Mutating a minibinder against a Stenotrophomonas acyl carrier protein

The starting design was a helical minibinder of 91 residues, set against an acyl carrier protein from Stenotrophomonas. All structures and effects on binding described here were predicted by computation, and none was measured.

Target: MSALTLTQVRECIAAHLGHSVAGVGAHQRLAEDLDIDSLALHAVLLDLEEAGGVLPEPGAMAQVVTVADLHRALVADHAP

Starting design: SPREERIREMLDLLEELLEMLEREYRETGDEDIRELIELLREFIALIKEADASEEVEQMAWIVLQAVVKALRDGDARPAIEVVREKIRELQ

Predicted starting complex, target first:
Amino acid sequence: MSALTLTQVRECIAAHLGHSVAGVGAHQRLAEDLDIDSLALHAVLLDLEEAGGVLPEPGAMAQVVTVADLHRALVADHAP
Amino acid sequence: SPREERIREMLDLLEELLEMLEREYRETGDEDIRELIELLREFIALIKEADASEEVEQMAWIVLQAVVKALRDGDARPAIEVVREKIRELQ
Repeated sequence: MSALTLTQVRECIAAHLGHSVAGVGAHQRLAEDLDIDSLALHAVLLDLEEAGGVLPEPGAMAQVVTVADLHRALVADHAP
Repeated sequence: SPREERIREMLDLLEELLEMLEREYRETGDEDIRELIELLREFIALIKEADASEEVEQMAWIVLQAVVKALRDGDARPAIEVVREKIRELQ
């Protein structure tokens, strides 16, 4: 079972930002600390879905503030 | 309401995506991109007039993801089908 890992999320974000993975910490806020805007976040979501994540429901995105939150949202069991 | 706010955010993103698609059309002349632009404008207008229901929120989310994917993949055809379907559901 190859579930999406936090490291894979960090790697995807780092690639989008042109940063090293070390510069993308789990605690960092996507918007305030990493300057990821909403459109860039959706591009990251699509890449992570292809890497094995489960695309979250629109309401669940309101709970996503940090890198760790994004990982949690992408691995949670999402029943429609 | 929180749902109304989420729908407005998605509409703002869809407007940004329209600008990106318009730029792409100017550079490529791709008629599939032109068709997607026309459909997306219609969809946005319909959502702006619709009541902010869970169904409307889900439609905006689905269309948003389809258009982002179209830009990433350089292929508007799947998004055309999605947007056309959601327009029919709103009518």

The binder met the target with helices 1 and 3. On helix 1, L13 rested against target S38 and L39, L17 and M20 also covered L39, and R6 lay over target G59. On helix 3, E57 touched target P58, while W61 sat among target H42, L55, P58 and M61. Further along, L64 met target H42, V68 met target H42, A43 and L46, and R72 formed salt bridges with target D47 and E50. Each step mutated the best binder so far, called the parent, and was compared with it.

Step 1. E16Q left predicted binding essentially unchanged. On helix 1, the glutamate had only grazed target L39, and the glutamine settled against it. Losing a charge beside a leucine is chemically reasonable, but the closer contact brought no clear gain, and the mutation was not kept.

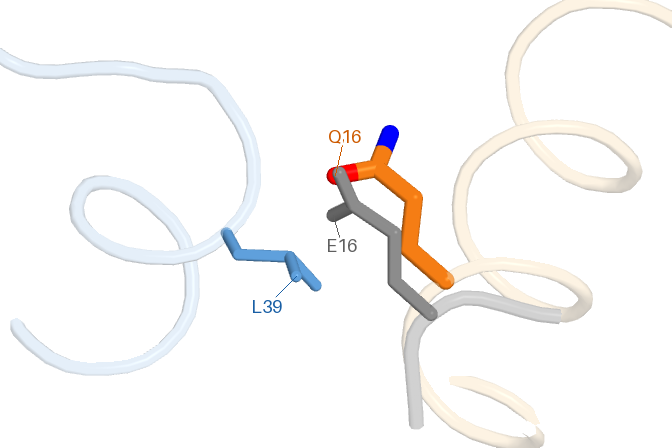
E16Q beside target L39, with the old side chain in gray, the new one in orange and the target in blue. These views use one predicted model apiece and draw its polar contacts as dashes; the text goes by what most predictions agree on, which may be fewer bonds.

Step 2. Q58D came out behind in the prediction. Binder Q58, on helix 3, had brushed target E57 and P58, whereas the shorter aspartate brushed only P58. Target L46 also changed partners, from binder V68 to R72. An added negative charge near target E57 may have been unfavorable, although no direct repulsion appeared. The parent stayed.

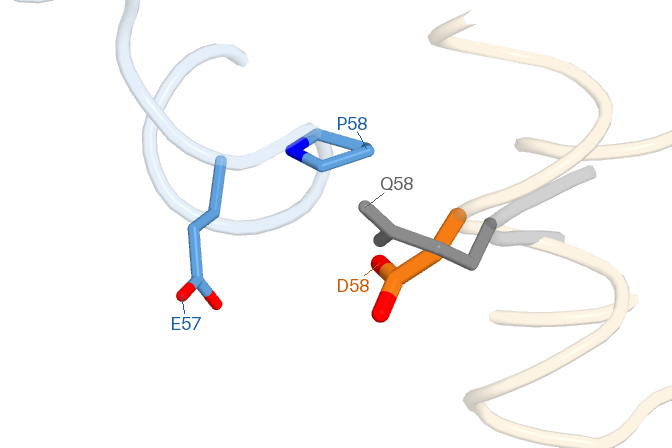
Q58D with target E57 and P58.

Step 3. W61L was predicted to be strongly deleterious. The tryptophan on helix 3 had spanned target H42, L55, P58 and M61, and with leucine there was no reliable model of the complex. Leucine is also hydrophobic, so the likely loss was the broad, flat ring that could reach all those residues at once. W61 was retained.

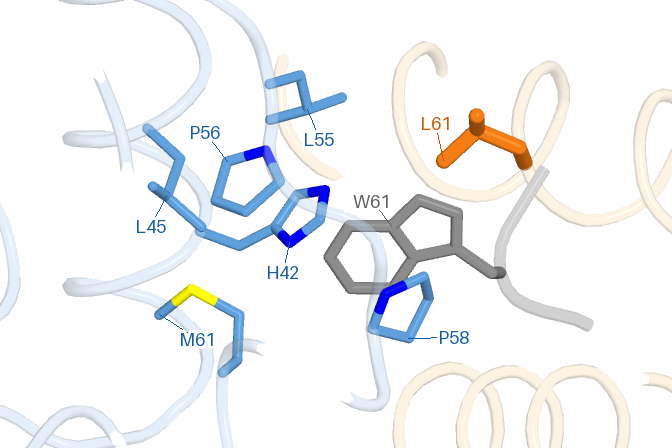
W61L with target H42, L45, L55, P56, P58 and M61.

Step 4. P78E scored about level with the parent and was set aside. Neither residue at this helix 4 position made lasting contact with the target. Target L46 again passed from binder V68 to R72, which suggested that this exchange alone did not explain the loss in step 2.

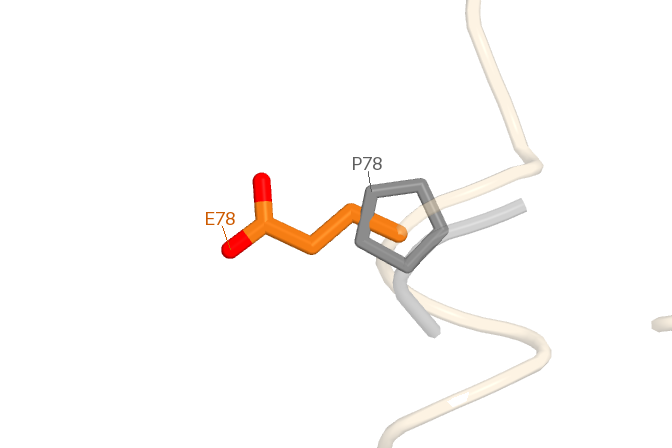
P78E, with no target residue near enough to be drawn.

Step 5. With L64Y and R72N together, predicted binding was sharply reduced. In the parent's helix 3, L64 had leaned on target H42 and R72 had paired with target D47 and E50. The variant found no dependable placement and was dropped. Tyrosine may have crowded the histidine, and short, neutral asparagine cannot form salt bridges, but the two effects could not be separated.

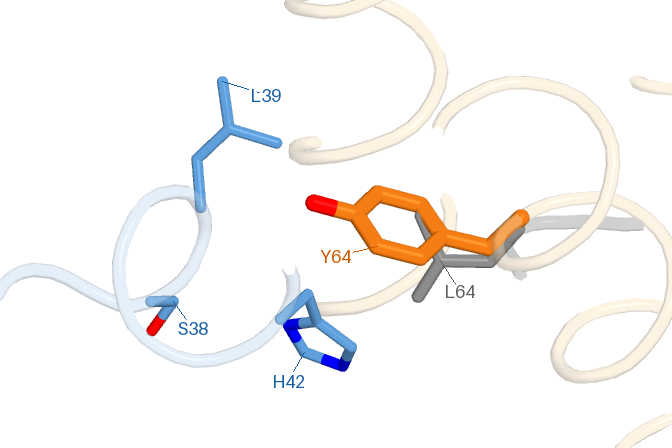
L64Y overlaid on the parent's pose, with target S38, L39 and H42.

Step 6. Q58R was predicted to be neutral. Where glutamine had made only glancing contacts, arginine formed a salt bridge with target E57, and binder Q65 gained a hydrogen bond to target H42. A salt bridge at the rim competes with water, which may be why it added so little. The parent kept Q58.

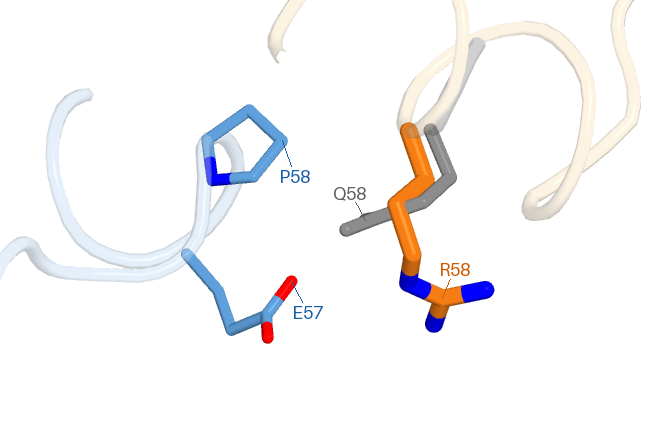
Q58R with target E57 and P58.

Step 7. The pair L64I and Q65S scored below the parent and was discarded. Isoleucine still lay against target H42, and serine, like the glutamine before it, only skimmed target H42, L46 and L55. On helix 1, binder L13 gained contact with target H42 while L17 lost target L39. Isoleucine and serine both favor helices less than the residues they replaced, a possible cost to helix 3, but the contacts gave no clear cause.

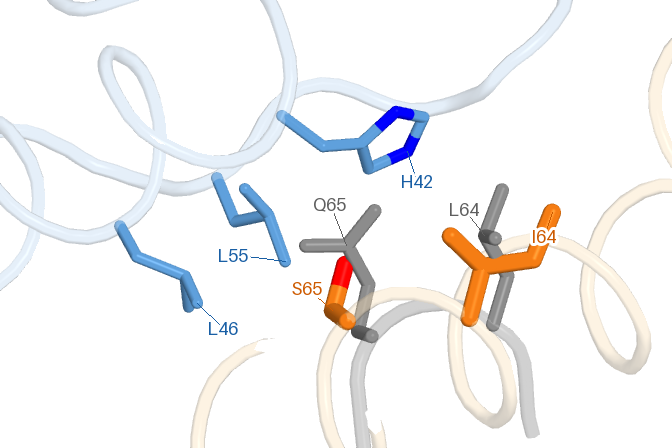
Q65S and L64I with target H42, L46 and L55.

Step 8. E57M with R72E came out far behind in the prediction. Binder E57 had rested on target P58, and R72 had bridged target D47 and E50. No trustworthy complex emerged, and neither mutation was kept. Placing a glutamate opposite two acidic residues was the likelier problem, though the methionine could have contributed.

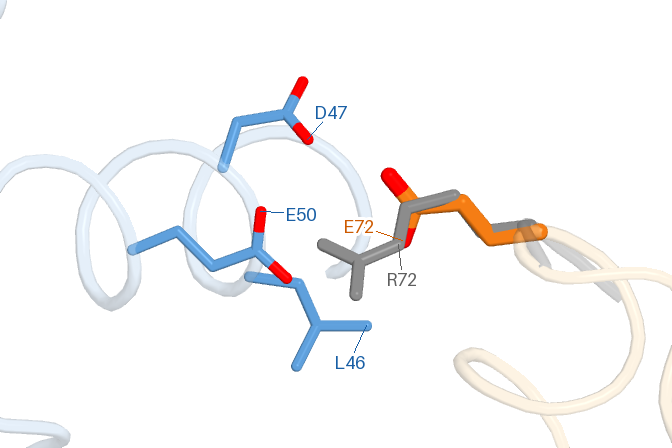
R72E overlaid on the parent's pose, with target L46, D47 and E50.

Step 9. D51E and Q65M together improved predicted binding. Binder position 51, in a loop, had no persistent target contact before or after. On helix 3, the light touch of Q65 on target H42, L46 and L55 became full packing with M65, and target L46 moved from binder V68 to R72. A flexible, nonpolar methionine suits this leucine-lined patch and plausibly supplied the gain, although it was not tested alone. Both mutations entered the parent.

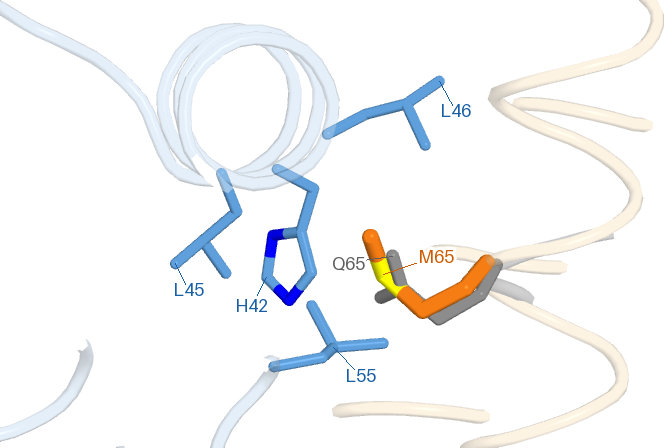
Q65M with target H42, L45, L46 and L55.

Step 10. E57Q made no appreciable difference to predicted binding. The glutamine lay on target P58 as the glutamate had, while binder R6 exchanged its contact with target G59 for a hydrogen bond to the backbone of P58. The negative charge therefore seemed dispensable in this parent. E57 remained.

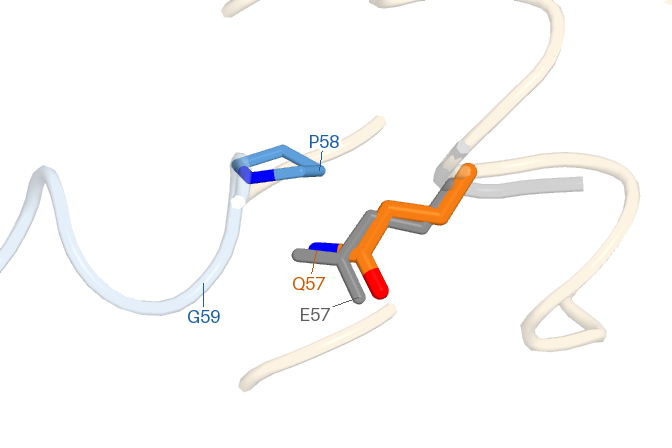
E57Q with target P58 and G59.

Step 11. M20W combined with K69I scored far below the parent. M20 on helix 1 had covered target L39, and K69 on helix 3 had lain along target L46. The variant could not be placed with confidence. A bulky tryptophan might not fit beside L39, and branched isoleucine lacks lysine's reach and charge, but either could have been responsible. Both were dropped.

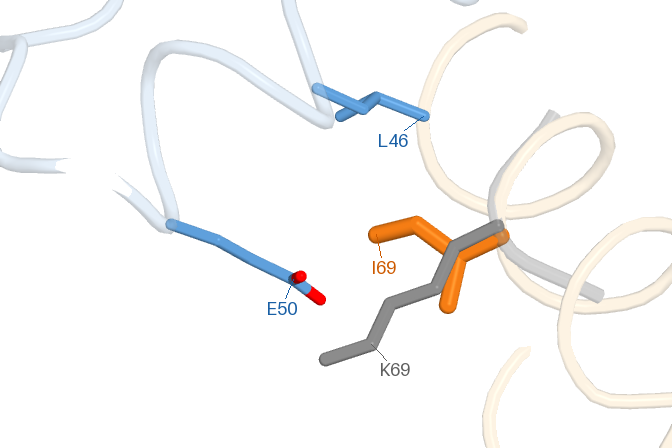
K69I with target L46 and E50.

Step 12. K69E was predicted to be deleterious. The glutamate preserved the lysine's packing on target L46 but brought a negative charge close to target E50. With the packing intact, repulsion from this acidic edge was the simplest explanation. The parent kept its lysine.

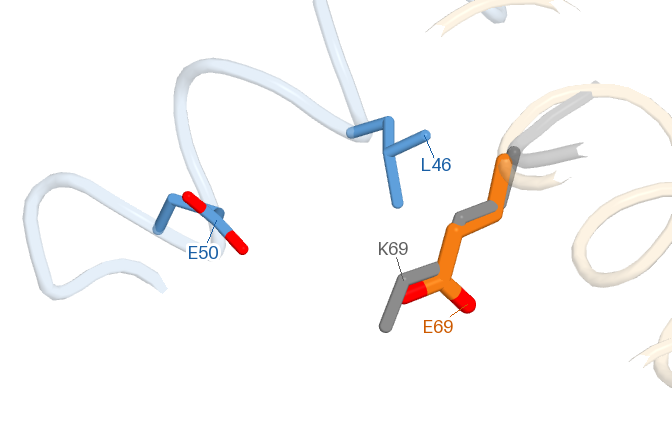
K69E with target L46 and E50.

Step 13. Predicted binding fell steeply with L64T and M65W. In the parent, both residues had pressed on target H42, with M65 also reaching target L46 and L55. The variant yielded no credible pose and was abandoned. Threonine offers less nonpolar surface than leucine, and rigid tryptophan may not fit where methionine could bend, but neither mutation was isolated.

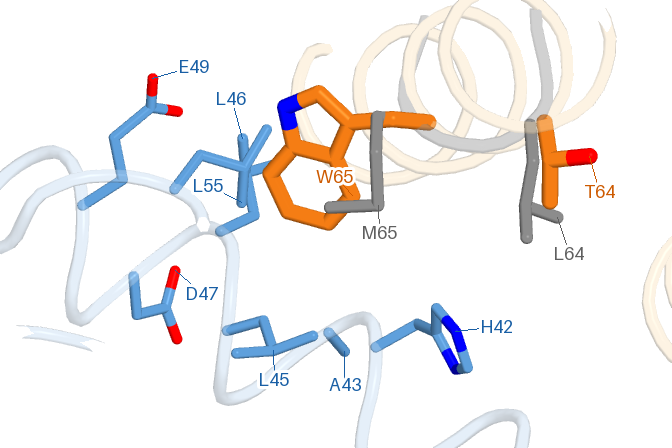
M65W and L64T overlaid on the parent's pose, with surrounding target residues including H42, L46 and L55.

Step 14. L17A came out ahead in the prediction. The leucine on helix 1 had packed against target L39, whereas alanine barely reached it, and binder M20 lost its contact with L39 too. The lost contacts did not explain the gain. A small, helix-favoring residue may have let the binder seat more comfortably. A17 was carried forward.

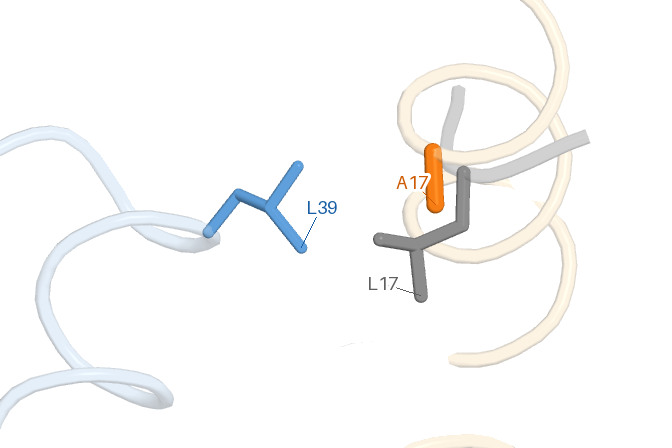
L17A with target L39.

Step 15. R6I was predicted to be beneficial. On helix 1, arginine had met only target G59, while isoleucine covered both P58 and G59. Binder W61 gained contact with target L45, though binder E57 now came close to the like-charged target E57. A compact hydrophobic side chain probably suited the uncharged proline and glycine surface better. I6 joined the parent.

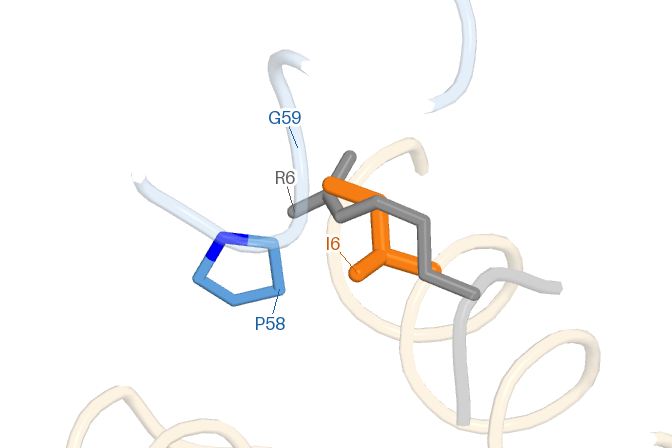
R6I with target P58 and G59.

Step 16. E57N scored below the parent. Asparagine removed the like-charge pairing with target E57 but made only faint contact with target P58, and binder W61 lost its contact with target L55. Since glutamine had been tolerated in an earlier parent, the shorter side chain was a likelier cause than the missing charge. The mutation was not kept.

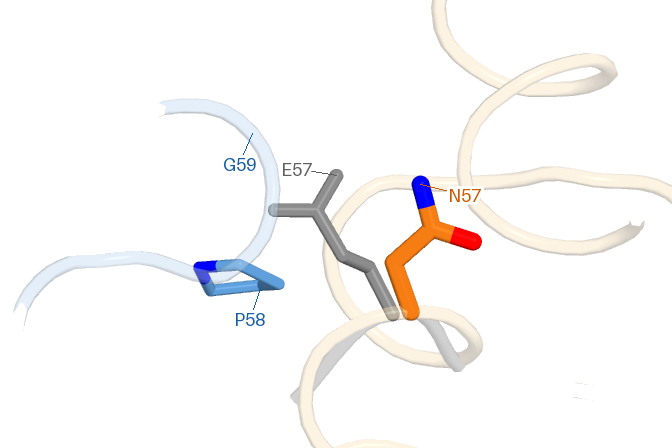
E57N with target P58 and G59.

The best design overall carried R6I, L17A, D51E and Q65M. It came out far ahead of the starting design in the prediction, with a confidently modelled interface.

Final design: SPREEIIREMLDLLEEALEMLEREYRETGDEDIRELIELLREFIALIKEAEASEEVEQMAWIVLMAVVKALRDGDARPAIEVVREKIRELQ

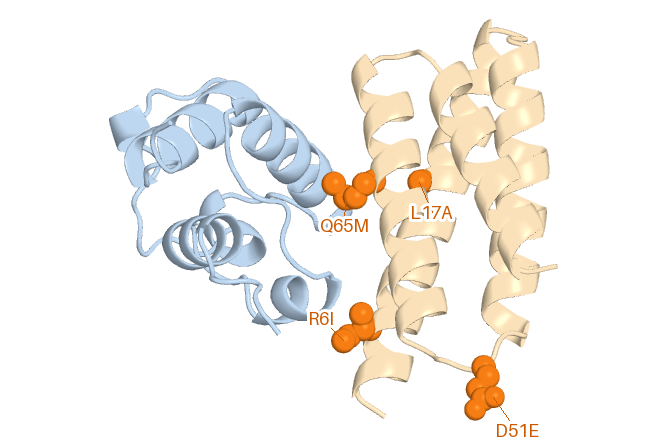
The final complex, with the target in pale blue, the binder in pale orange and side chains that differ from the start as orange spheres.

Against this target, the predictions favor a hydrophobic center on helix 3. Binder position 61 needs a large aromatic: in the final model, tryptophan lay against target H42, L45, L55, P58 and M61 and hydrogen-bonded to the backbone of P56. Beside it, the favored design has flexible M65 on target H42, L46 and L55, and V68 on target H42 and A43. Leucine is the cautious choice at binder position 64, although its replacements were only tried in pairs.

On helix 1, the predictions favor nonpolar cover, with I6 over target P58 and G59, M10 on P58, and L13 on S38 and L39. Small A17, which rested on target L39 in the final model, was preferred to leucine. At the acidic edge, they favor long, positive side chains: binder K69 and R72 both lay along target L46, and R72 paired with target D47 and E50. Binder position 57 appears to need the length of glutamate or glutamine to reach target P58.

The predictions argue against shrinking binder W61 or E57, and against acidic residues at binder positions 58, 69 and probably 72. Added aromatic bulk at binder positions 20, 64 and 65 is also suspect, with the caveat that each came with a second mutation.